Target, head decoration protein: MLDVQTYDPNELFTGSFPRHTQPMTIAAGQTLAALSVLGRETDTGALKLSDAGAADGSETPVAILLAATDTTGGAAQAPVYLAGCFNPELLVFGPGHDAATVKAAFLGTPMFLRAPL

Starting binder, a nanobody (VHH): QVQLQESGGGLVQAGGSLRLSCAASGSIFSRLEMGWYRQAPGKQRELVAHSRSDKNPGYADSVKGRFTISRDNAKNTVYLQMNSLKPEDTAVYYCNAIDFRDPDHIMIYWGQGTQVTVSS

Structure prediction before any mutation:
Amino acid sequence: MLDVQTYDPNELFTGSFPRHTQPMTIAAGQTLAALSVLGRETDTGALKLSDAGAADGSETPVAILLAATDTTGGAAQAPVYLAGCFNPELLVFGPGHDAATVKAAFLGTPMFLRAPL
Amino acid sequence: QVQLQESGGGLVQAGGSLRLSCAASGSIFSRLEMGWYRQAPGKQRELVAHSRSDKNPGYADSVKGRFTISRDNAKNTVYLQMNSLKPEDTAVYYCNAIDFRDPDHIMIYWGQGTQVTVSS
Repeated sequence: MLDVQTYDPNELFTGSFPRHTQPMTIAAGQTLAALSVLGRETDTGALKLSDAGAADGSETPVAILLAATDTTGGAAQAPVYLAGCFNPELLVFGPGHDAATVKAAFLGTPMFLRAPL
Repeated sequence: QVQLQESGGGLVQAGGSLRLSCAASGSIFSRLEMGWYRQAPGKQRELVAHSRSDKNPGYADSVKGRFTISRDNAKNTVYLQMNSLKPEDTAVYYCNAIDFRDPDHIMIYWGQGTQVTVSS
């Protein structure tokens, strides 16, 4: 018997993997949409939109931002996801990133990307 | 569930102005994170402006000083006032809403988009 499930393409979480959120420092000068994919500056530990062309460590995605965050007035803490299973179609990618590159960067971490079935 | 309907797009000469509207239905509007995005042909969708009722709005550097996002919670509507328009502002503009009410069921909604064309 076929087990048909109802899918909602608007649902962020596409799996039951537990979510872990944690406040982390967002680098100054950022204007970030909710669900932006973030990388971490090696020197400061601060997070910013992950740009695949960067050379400061933030080119590698490590986290997903919960809510829109504006740090043009200076660095600030904001909650980010460090674990979970997410619908990649709802994420905001920085330059040079897409679902495939971010999924590859998340291999071996508790961050997963899975499209709704 | 939330339904979003954009309006107010059109053809405008460089230097002109347009006001986009996005009417939201279905959910409690005051809890929605609202934003405007745009996508030009062959480009990735980019954030233009975002708003939450409890925070100052944010803007992309390319539109700062020219565009203003505002919201009217009584009308369940978010607006984008676009002034001093340039040909590079030509794009389909999308309204976006995120519903954070249930931390186990974060919902993200997009409108169908409205075309803005800025002629030189």

Residues are numbered sequentially along each chain, not by an antibody scheme, and all mutations are in the binder. The structures are models, and every effect on binding is a prediction from scoring them, with nothing measured.

The site consists mostly of target loops. In the starting model, the binder's CDR3 runs along target N10 to F13, making backbone hydrogen bonds through I106 and I108. It also reaches target L35, L66 and L90, and its D104 forms a salt bridge with target R19. Binder E33 in CDR1 and H50 in CDR2 meet target A68, while framework residues Y37 and L47 rest against target A33.

## Design 1: position 108

I108->P scores far below the starting design, which remains the baseline. In CDR3, I108 pairs its backbone with that of target N10 and sets its side chain among target L12, L35 and L90. The mutant cannot be placed reliably on the target. Proline lacks both a backbone NH and isoleucine's reach, so it may disturb both kinds of contact.

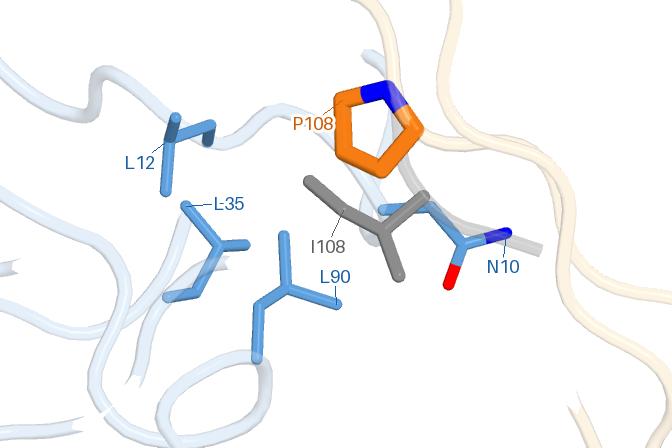
I108->P beside target N10, L12, L35 and L90, with the old side chain in gray, the new one in orange and target residues in blue. In every panel, a dashed line is a polar contact in that particular model; the text follows the consensus of the predictions, so the two can differ.

## Design 2: position 107

With M107->L, the design scores below the baseline. Methionine lies across target D8, N10 and E11, whereas leucine touches only E11. Both are hydrophobic, but a longer, unbranched chain probably follows this polar loop more easily. M107 stays.

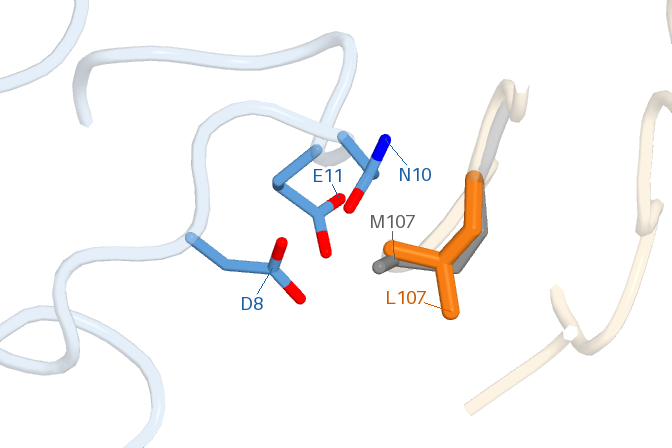
M107->L with target D8, N10 and E11.

## Design 3: position 104

D104->M scores far below the baseline and is dropped. The aspartate's negative charge complements target R19, and neutral methionine cannot replace that salt bridge. The mutant has no dependable modelled pose, which suggests that the charge pair helps position CDR3.

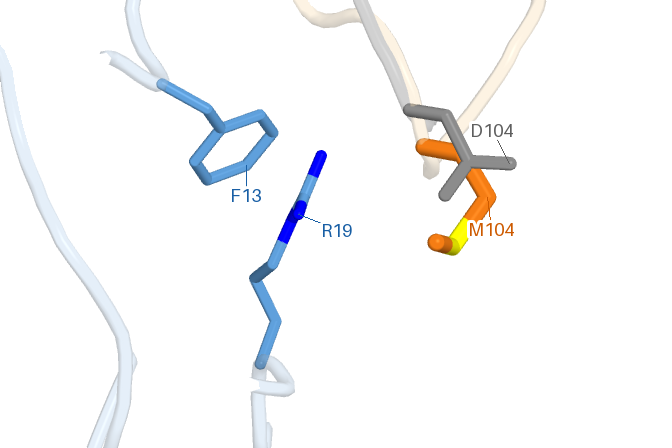
D104->M near target F13 and R19.

## Design 4: position 100

F100->H scores above the baseline and replaces it. In CDR3, phenylalanine covers target L66 and A67, while the smaller histidine keeps only A67. Elsewhere, binder E33 gains contact with target A67, and binder R52 gains a hydrogen bond to the backbone of target A68. The benefit may come from letting these neighbours settle against the loop.

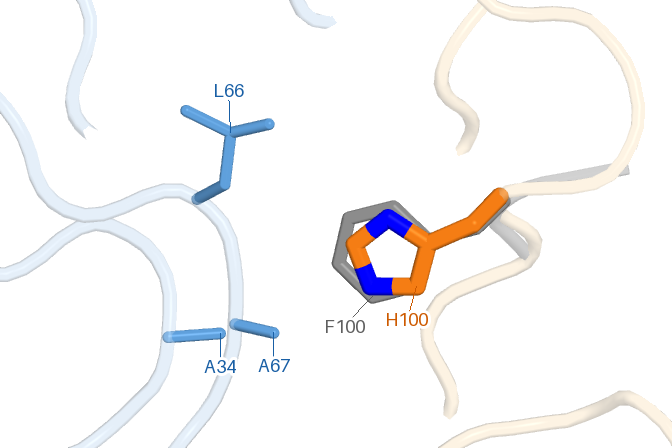
F100->H with target A34, L66 and A67.

## Design 5: positions 52, 107 and 108

The combination R52->Y/M107->G/I108->A scores far below the baseline. Beforehand, R52 hydrogen-bonds to target A68, M107 lies against target N10 and E11, and I108 meets the target leucines. Afterwards, the binder's placement is too uncertain to assign contacts. Cutting back two adjacent CDR3 side chains plausibly costs much of their packing, but the tyrosine could also contribute. None is kept.

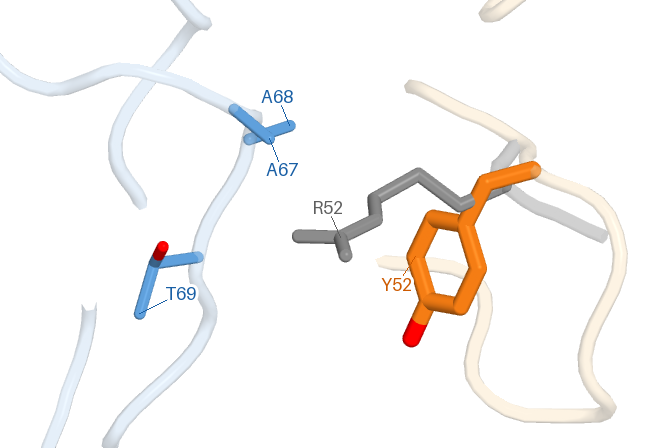
R52->Y, laid onto the earlier design's pose, with target A67, A68 and T69.

## Design 6: positions 56, 100 and 108

N56->K/H100->I/I108->V scores above the baseline, and all three mutations carry forward. I100 touches target L66 as well as A67, a nonpolar pair that suits isoleucine. V108 gives up target L12 and L35 but holds target L90 and the backbone pairing with target N10, adding another hydrogen bond to that residue. Position 56 in CDR2 has no consistent contact before or after.

Nearby, binder I98 gains target A34, the P103 backbone bonds to target Y81, and framework Q44 bonds to the backbone of target H97. Binder H105 loses target E11. No single mutation can be credited.

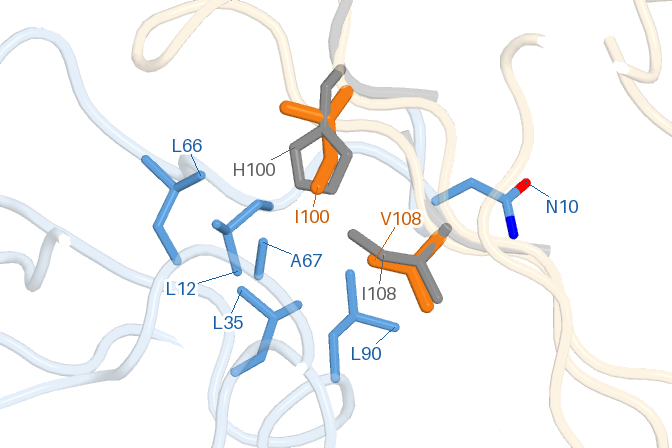
I108->V and H100->I with target N10, L12, L35, L66, A67 and L90.

## Design 7: positions 54 and 106

D54->G/I106->V scores above the baseline and takes its place. Valine preserves the backbone bond and packing with target L12 but no longer reaches target F13, and binder Y37 leaves target A33. Neither residue at CDR2 position 54 steadily touches the target. The contacts do not explain the gain.

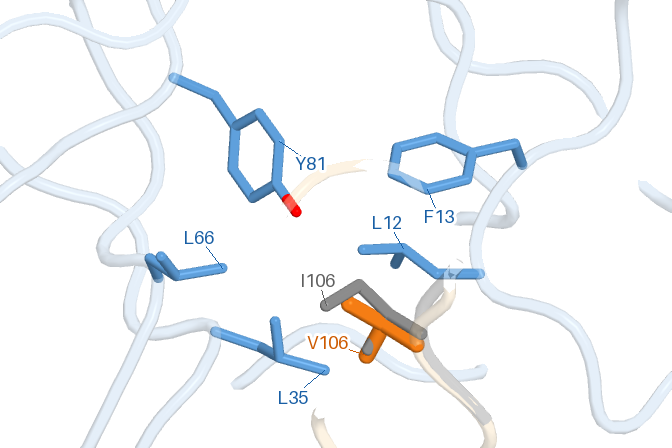
I106->V among target L12, F13, L35, L66 and Y81.

## Design 8: positions 58 and 107

With G58->Y/M107->N, the design scores far below the baseline, and both are discarded. In CDR2, tyrosine rests against target T31, which glycine only grazes. N107 keeps target N10 but loses E11. As with leucine, the shorter side chain at 107 covers less of the loop, though added bulk at 58 may matter too.

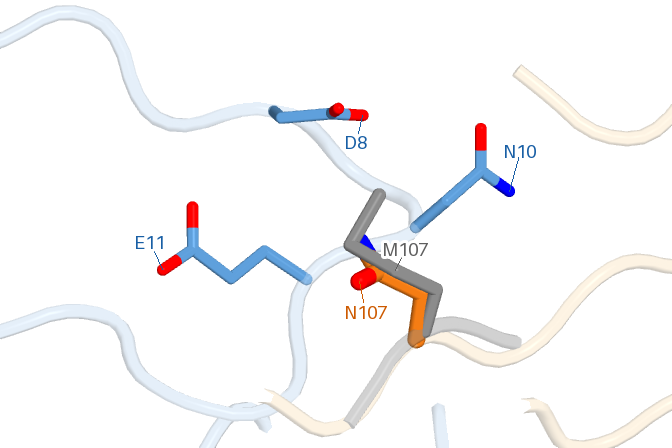
M107->N beside target D8, N10 and E11.

## Design 9: position 58

G58->R scores far below the baseline. Despite its length, arginine only brushes target T31, as glycine does, and binder I98 loses target A34. Both designs with a large residue here fare poorly, so the position may need glycine's small size or backbone freedom. G58 stays.

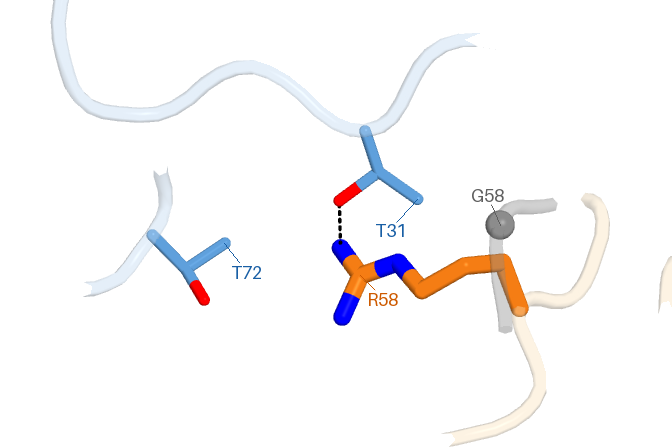
G58->R near target T31 and T72.

## Design 10: positions 33 and 104

The pair E33->L/D104->E scores far below the baseline and is set aside. Binder E33 sits against target A68 and hydrogen-bonds to its backbone, which a leucine side chain cannot do. Glutamate at 104 keeps the charge that pairs with target R19 but extends it by one carbon. No trustworthy pose emerges, and either change could be responsible.

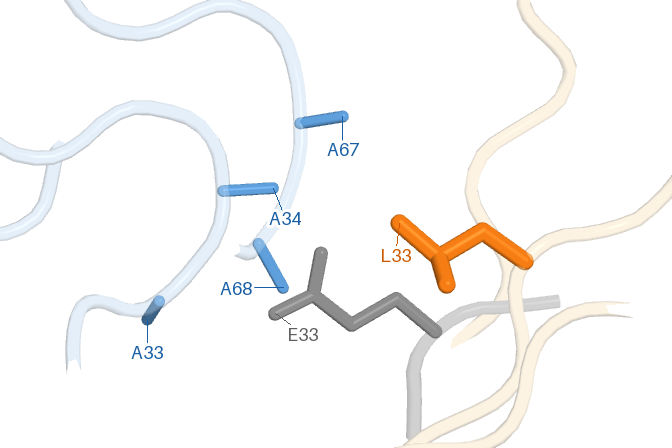
E33->L with target A33, A34, A67 and A68.

## Design 11: position 106

V106->P scores far below the baseline, so valine remains. Proline retains the backbone bond and packing with target L12 and even adds target F13, while binder I100 loses target L66. These small shifts hardly account for the size of the drop. Proline's rigid ring and missing NH may suit this stretch of CDR3 poorly.

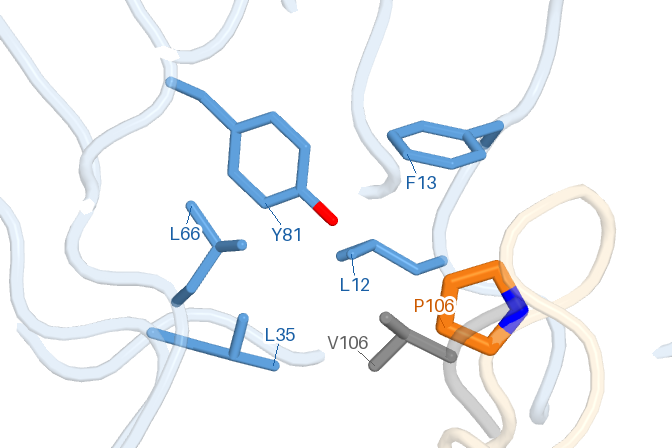
V106->P among target L12, F13, L35, L66 and Y81.

## Design 12: position 104

D104->L scores below the baseline. Leucine lies against target R19 and bonds to it through the binder backbone, but the salt bridge is gone. The framework gains contacts: Y37 with target A33, Q44 with target G94 and L47 with target T31. These may soften the loss compared with methionine, yet both neutral replacements point to a preference for the charge pair. D104 is retained.

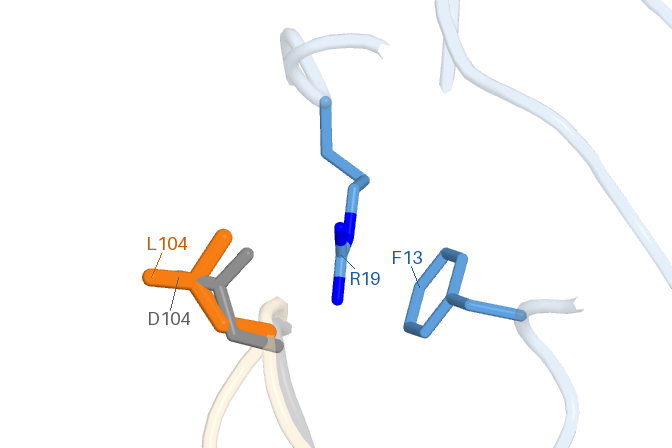
D104->L beside target F13 and R19.

## Design 13: position 55

K55->V scores above the baseline and is carried forward. At this CDR2 position, lysine makes only glancing contact with target A68, whereas valine fits against target A68, T69 and D70. A compact, branched side chain seems to sit on this loop better than a long, flexible, charged one, even with an acidic target residue close by.

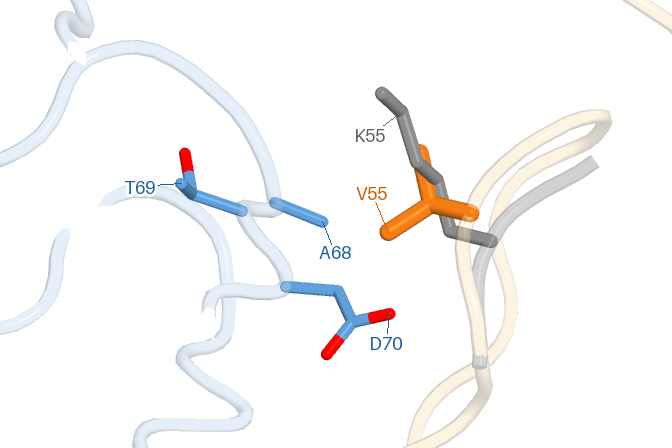
K55->V with target A68, T69 and D70.

## Design 14: positions 50, 103 and 109

Together, H50->T/P103->V/Y109->F score below the baseline, which stands. H50 touches target L32 and A33 and hydrogen-bonds to the A33 backbone, while threonine keeps only the A33 packing. V103 preserves proline's contacts with target T21 and Y81, and F109, like tyrosine, meets target N10.

The framework gains some contacts, but binder R52 and V55 lose target A68, and V55 also loses target T69. A looser CDR2 fit is a plausible cause, although the three mutations are not separated.

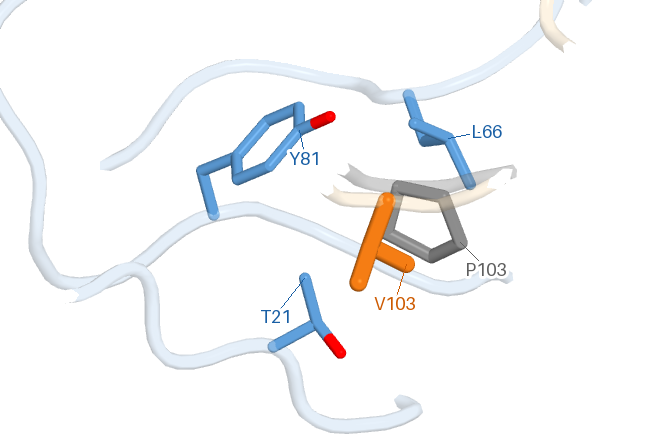
P103->V near target T21, L66 and Y81.

## Design 15: positions 106 and 109

V106->T/Y109->A scores far below the baseline and is not kept. The modelled complex is too uncertain to show new contacts. Threonine matches valine's shape but would bring a hydroxyl next to nonpolar target L12, and alanine removes the ring that lies against target N10. Either could unsettle CDR3.

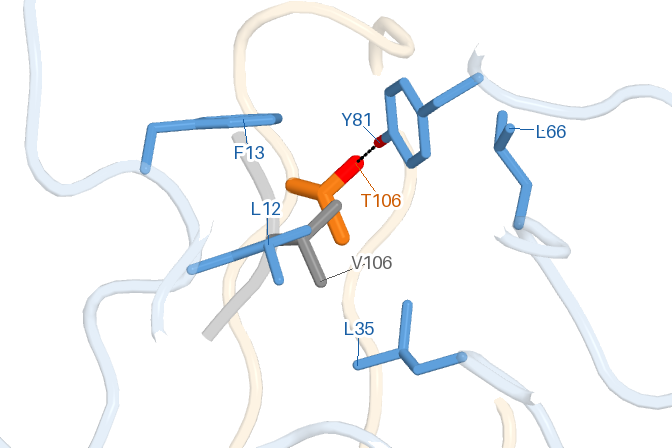
V106->T with target L12, F13, L35, L66 and Y81.

## Design 16: position 109

With Y109->L, the design scores below the baseline. Leucine still touches target N10, and the differences appear elsewhere. Binder E33 loses its bond to the target A34 backbone and V55 loses target A68, while E33, L47 and R52 gain contacts with target A67, V92 and A68, respectively. Tyrosine may help set the binder's orientation, and it stays.

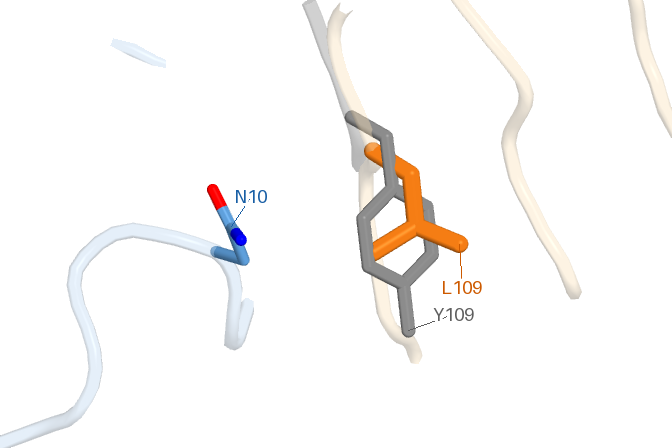
Y109->L beside target N10.

## Design 17: positions 52, 98 and 104

R52->S/I98->M/D104->L scores far below the baseline, and none carries forward. Serine scarcely reaches target A68, where arginine rests. M98 keeps isoleucine's contact with target L35, and L104 again trades the salt bridge to target R19 for packing and a backbone bond.

Binder E33 also loses its hydrogen bonds to target A34 and A68, and new packing by binder L47, P103 and V106 does not compensate. The drop exceeds that of D104->L alone on an earlier baseline, suggesting an added cost from 52, 98 or both.

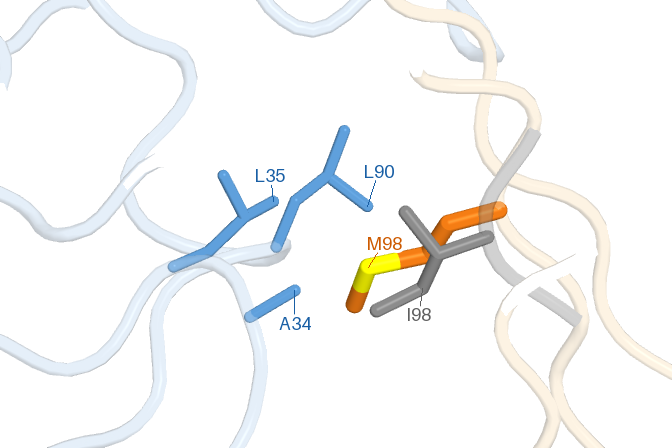
I98->M with target A34, L35 and L90.

## Design 18: position 109

Y109->P scores far below the baseline and is dropped. It removes the ring that contacts target N10, and the binder finds no convincing pose. Proline does more harm here than leucine, perhaps because it constrains the backbone next to the hydrogen bonds between binder V108 and target N10.

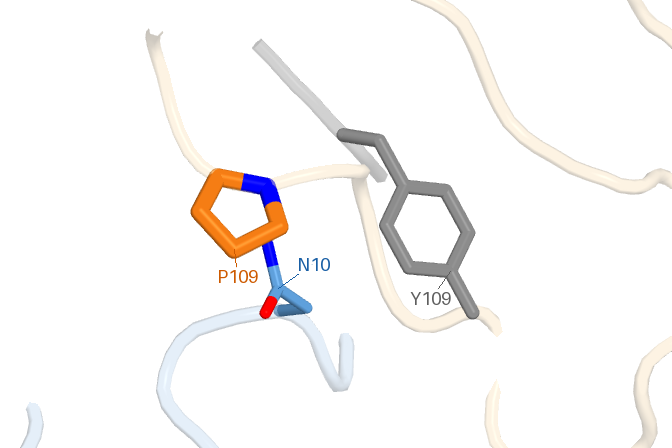
Y109->P, laid onto the earlier design's pose, with target N10.

## The resulting binder

Design 13 is the best overall. It scores far above the start and has a confidently predicted interface. Its mutations are D54->G/K55->V/N56->K/F100->I/I106->V/I108->V.

Final sequence: QVQLQESGGGLVQAGGSLRLSCAASGSIFSRLEMGWYRQAPGKQRELVAHSRSGVKPGYADSVKGRFTISRDNAKNTVYLQMNSLKPEDTAVYYCNAIDIRDPDHVMVYWGQGTQVTVSS

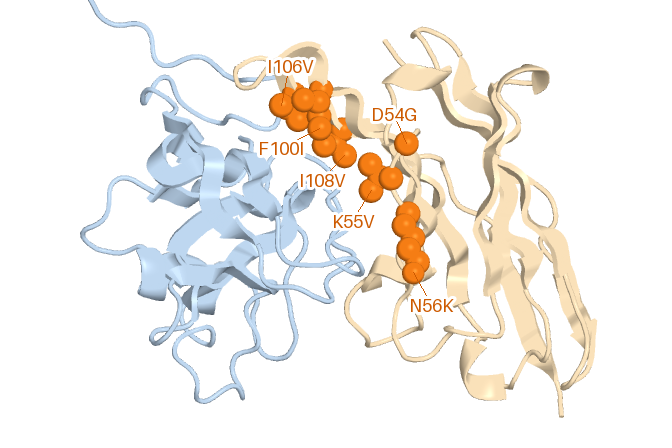
The whole final complex, with the target in pale blue, the binder in pale orange and side chains that differ from the start as orange spheres.

## What this target wants

The predictions favor a CDR3 whose backbone pairs with target N10 and L12. Branched hydrophobic residues suit binder positions 106 and 108, with valine at both in the best design. Methionine at 107 spans target N10 and E11, tyrosine at 109 lies against target N10, and aspartate at 104 pairs with target R19. Binder I98, I100 and P103 cover the neighbouring surface at target L35, L66, A67 and T21.

Around target A33 and A68, the models favor polar side chains that bond to the target backbone, namely binder E33 and H50. Beside them, binder R52 and a compact valine at 55 pack against the target A68 loop, and K56 touches target D70. The evidence for 33, 50 and 52 comes only from contacts and combined mutations.

The predictions argue against proline at 106, 108 or 109, hydrophobic replacements for D104, leucine at 107 or 109, and large side chains at 58. Shortening a side chain can be compatible with better predicted binding, as at 106 and 108, where the backbone hydrogen bonds and nonpolar character are preserved.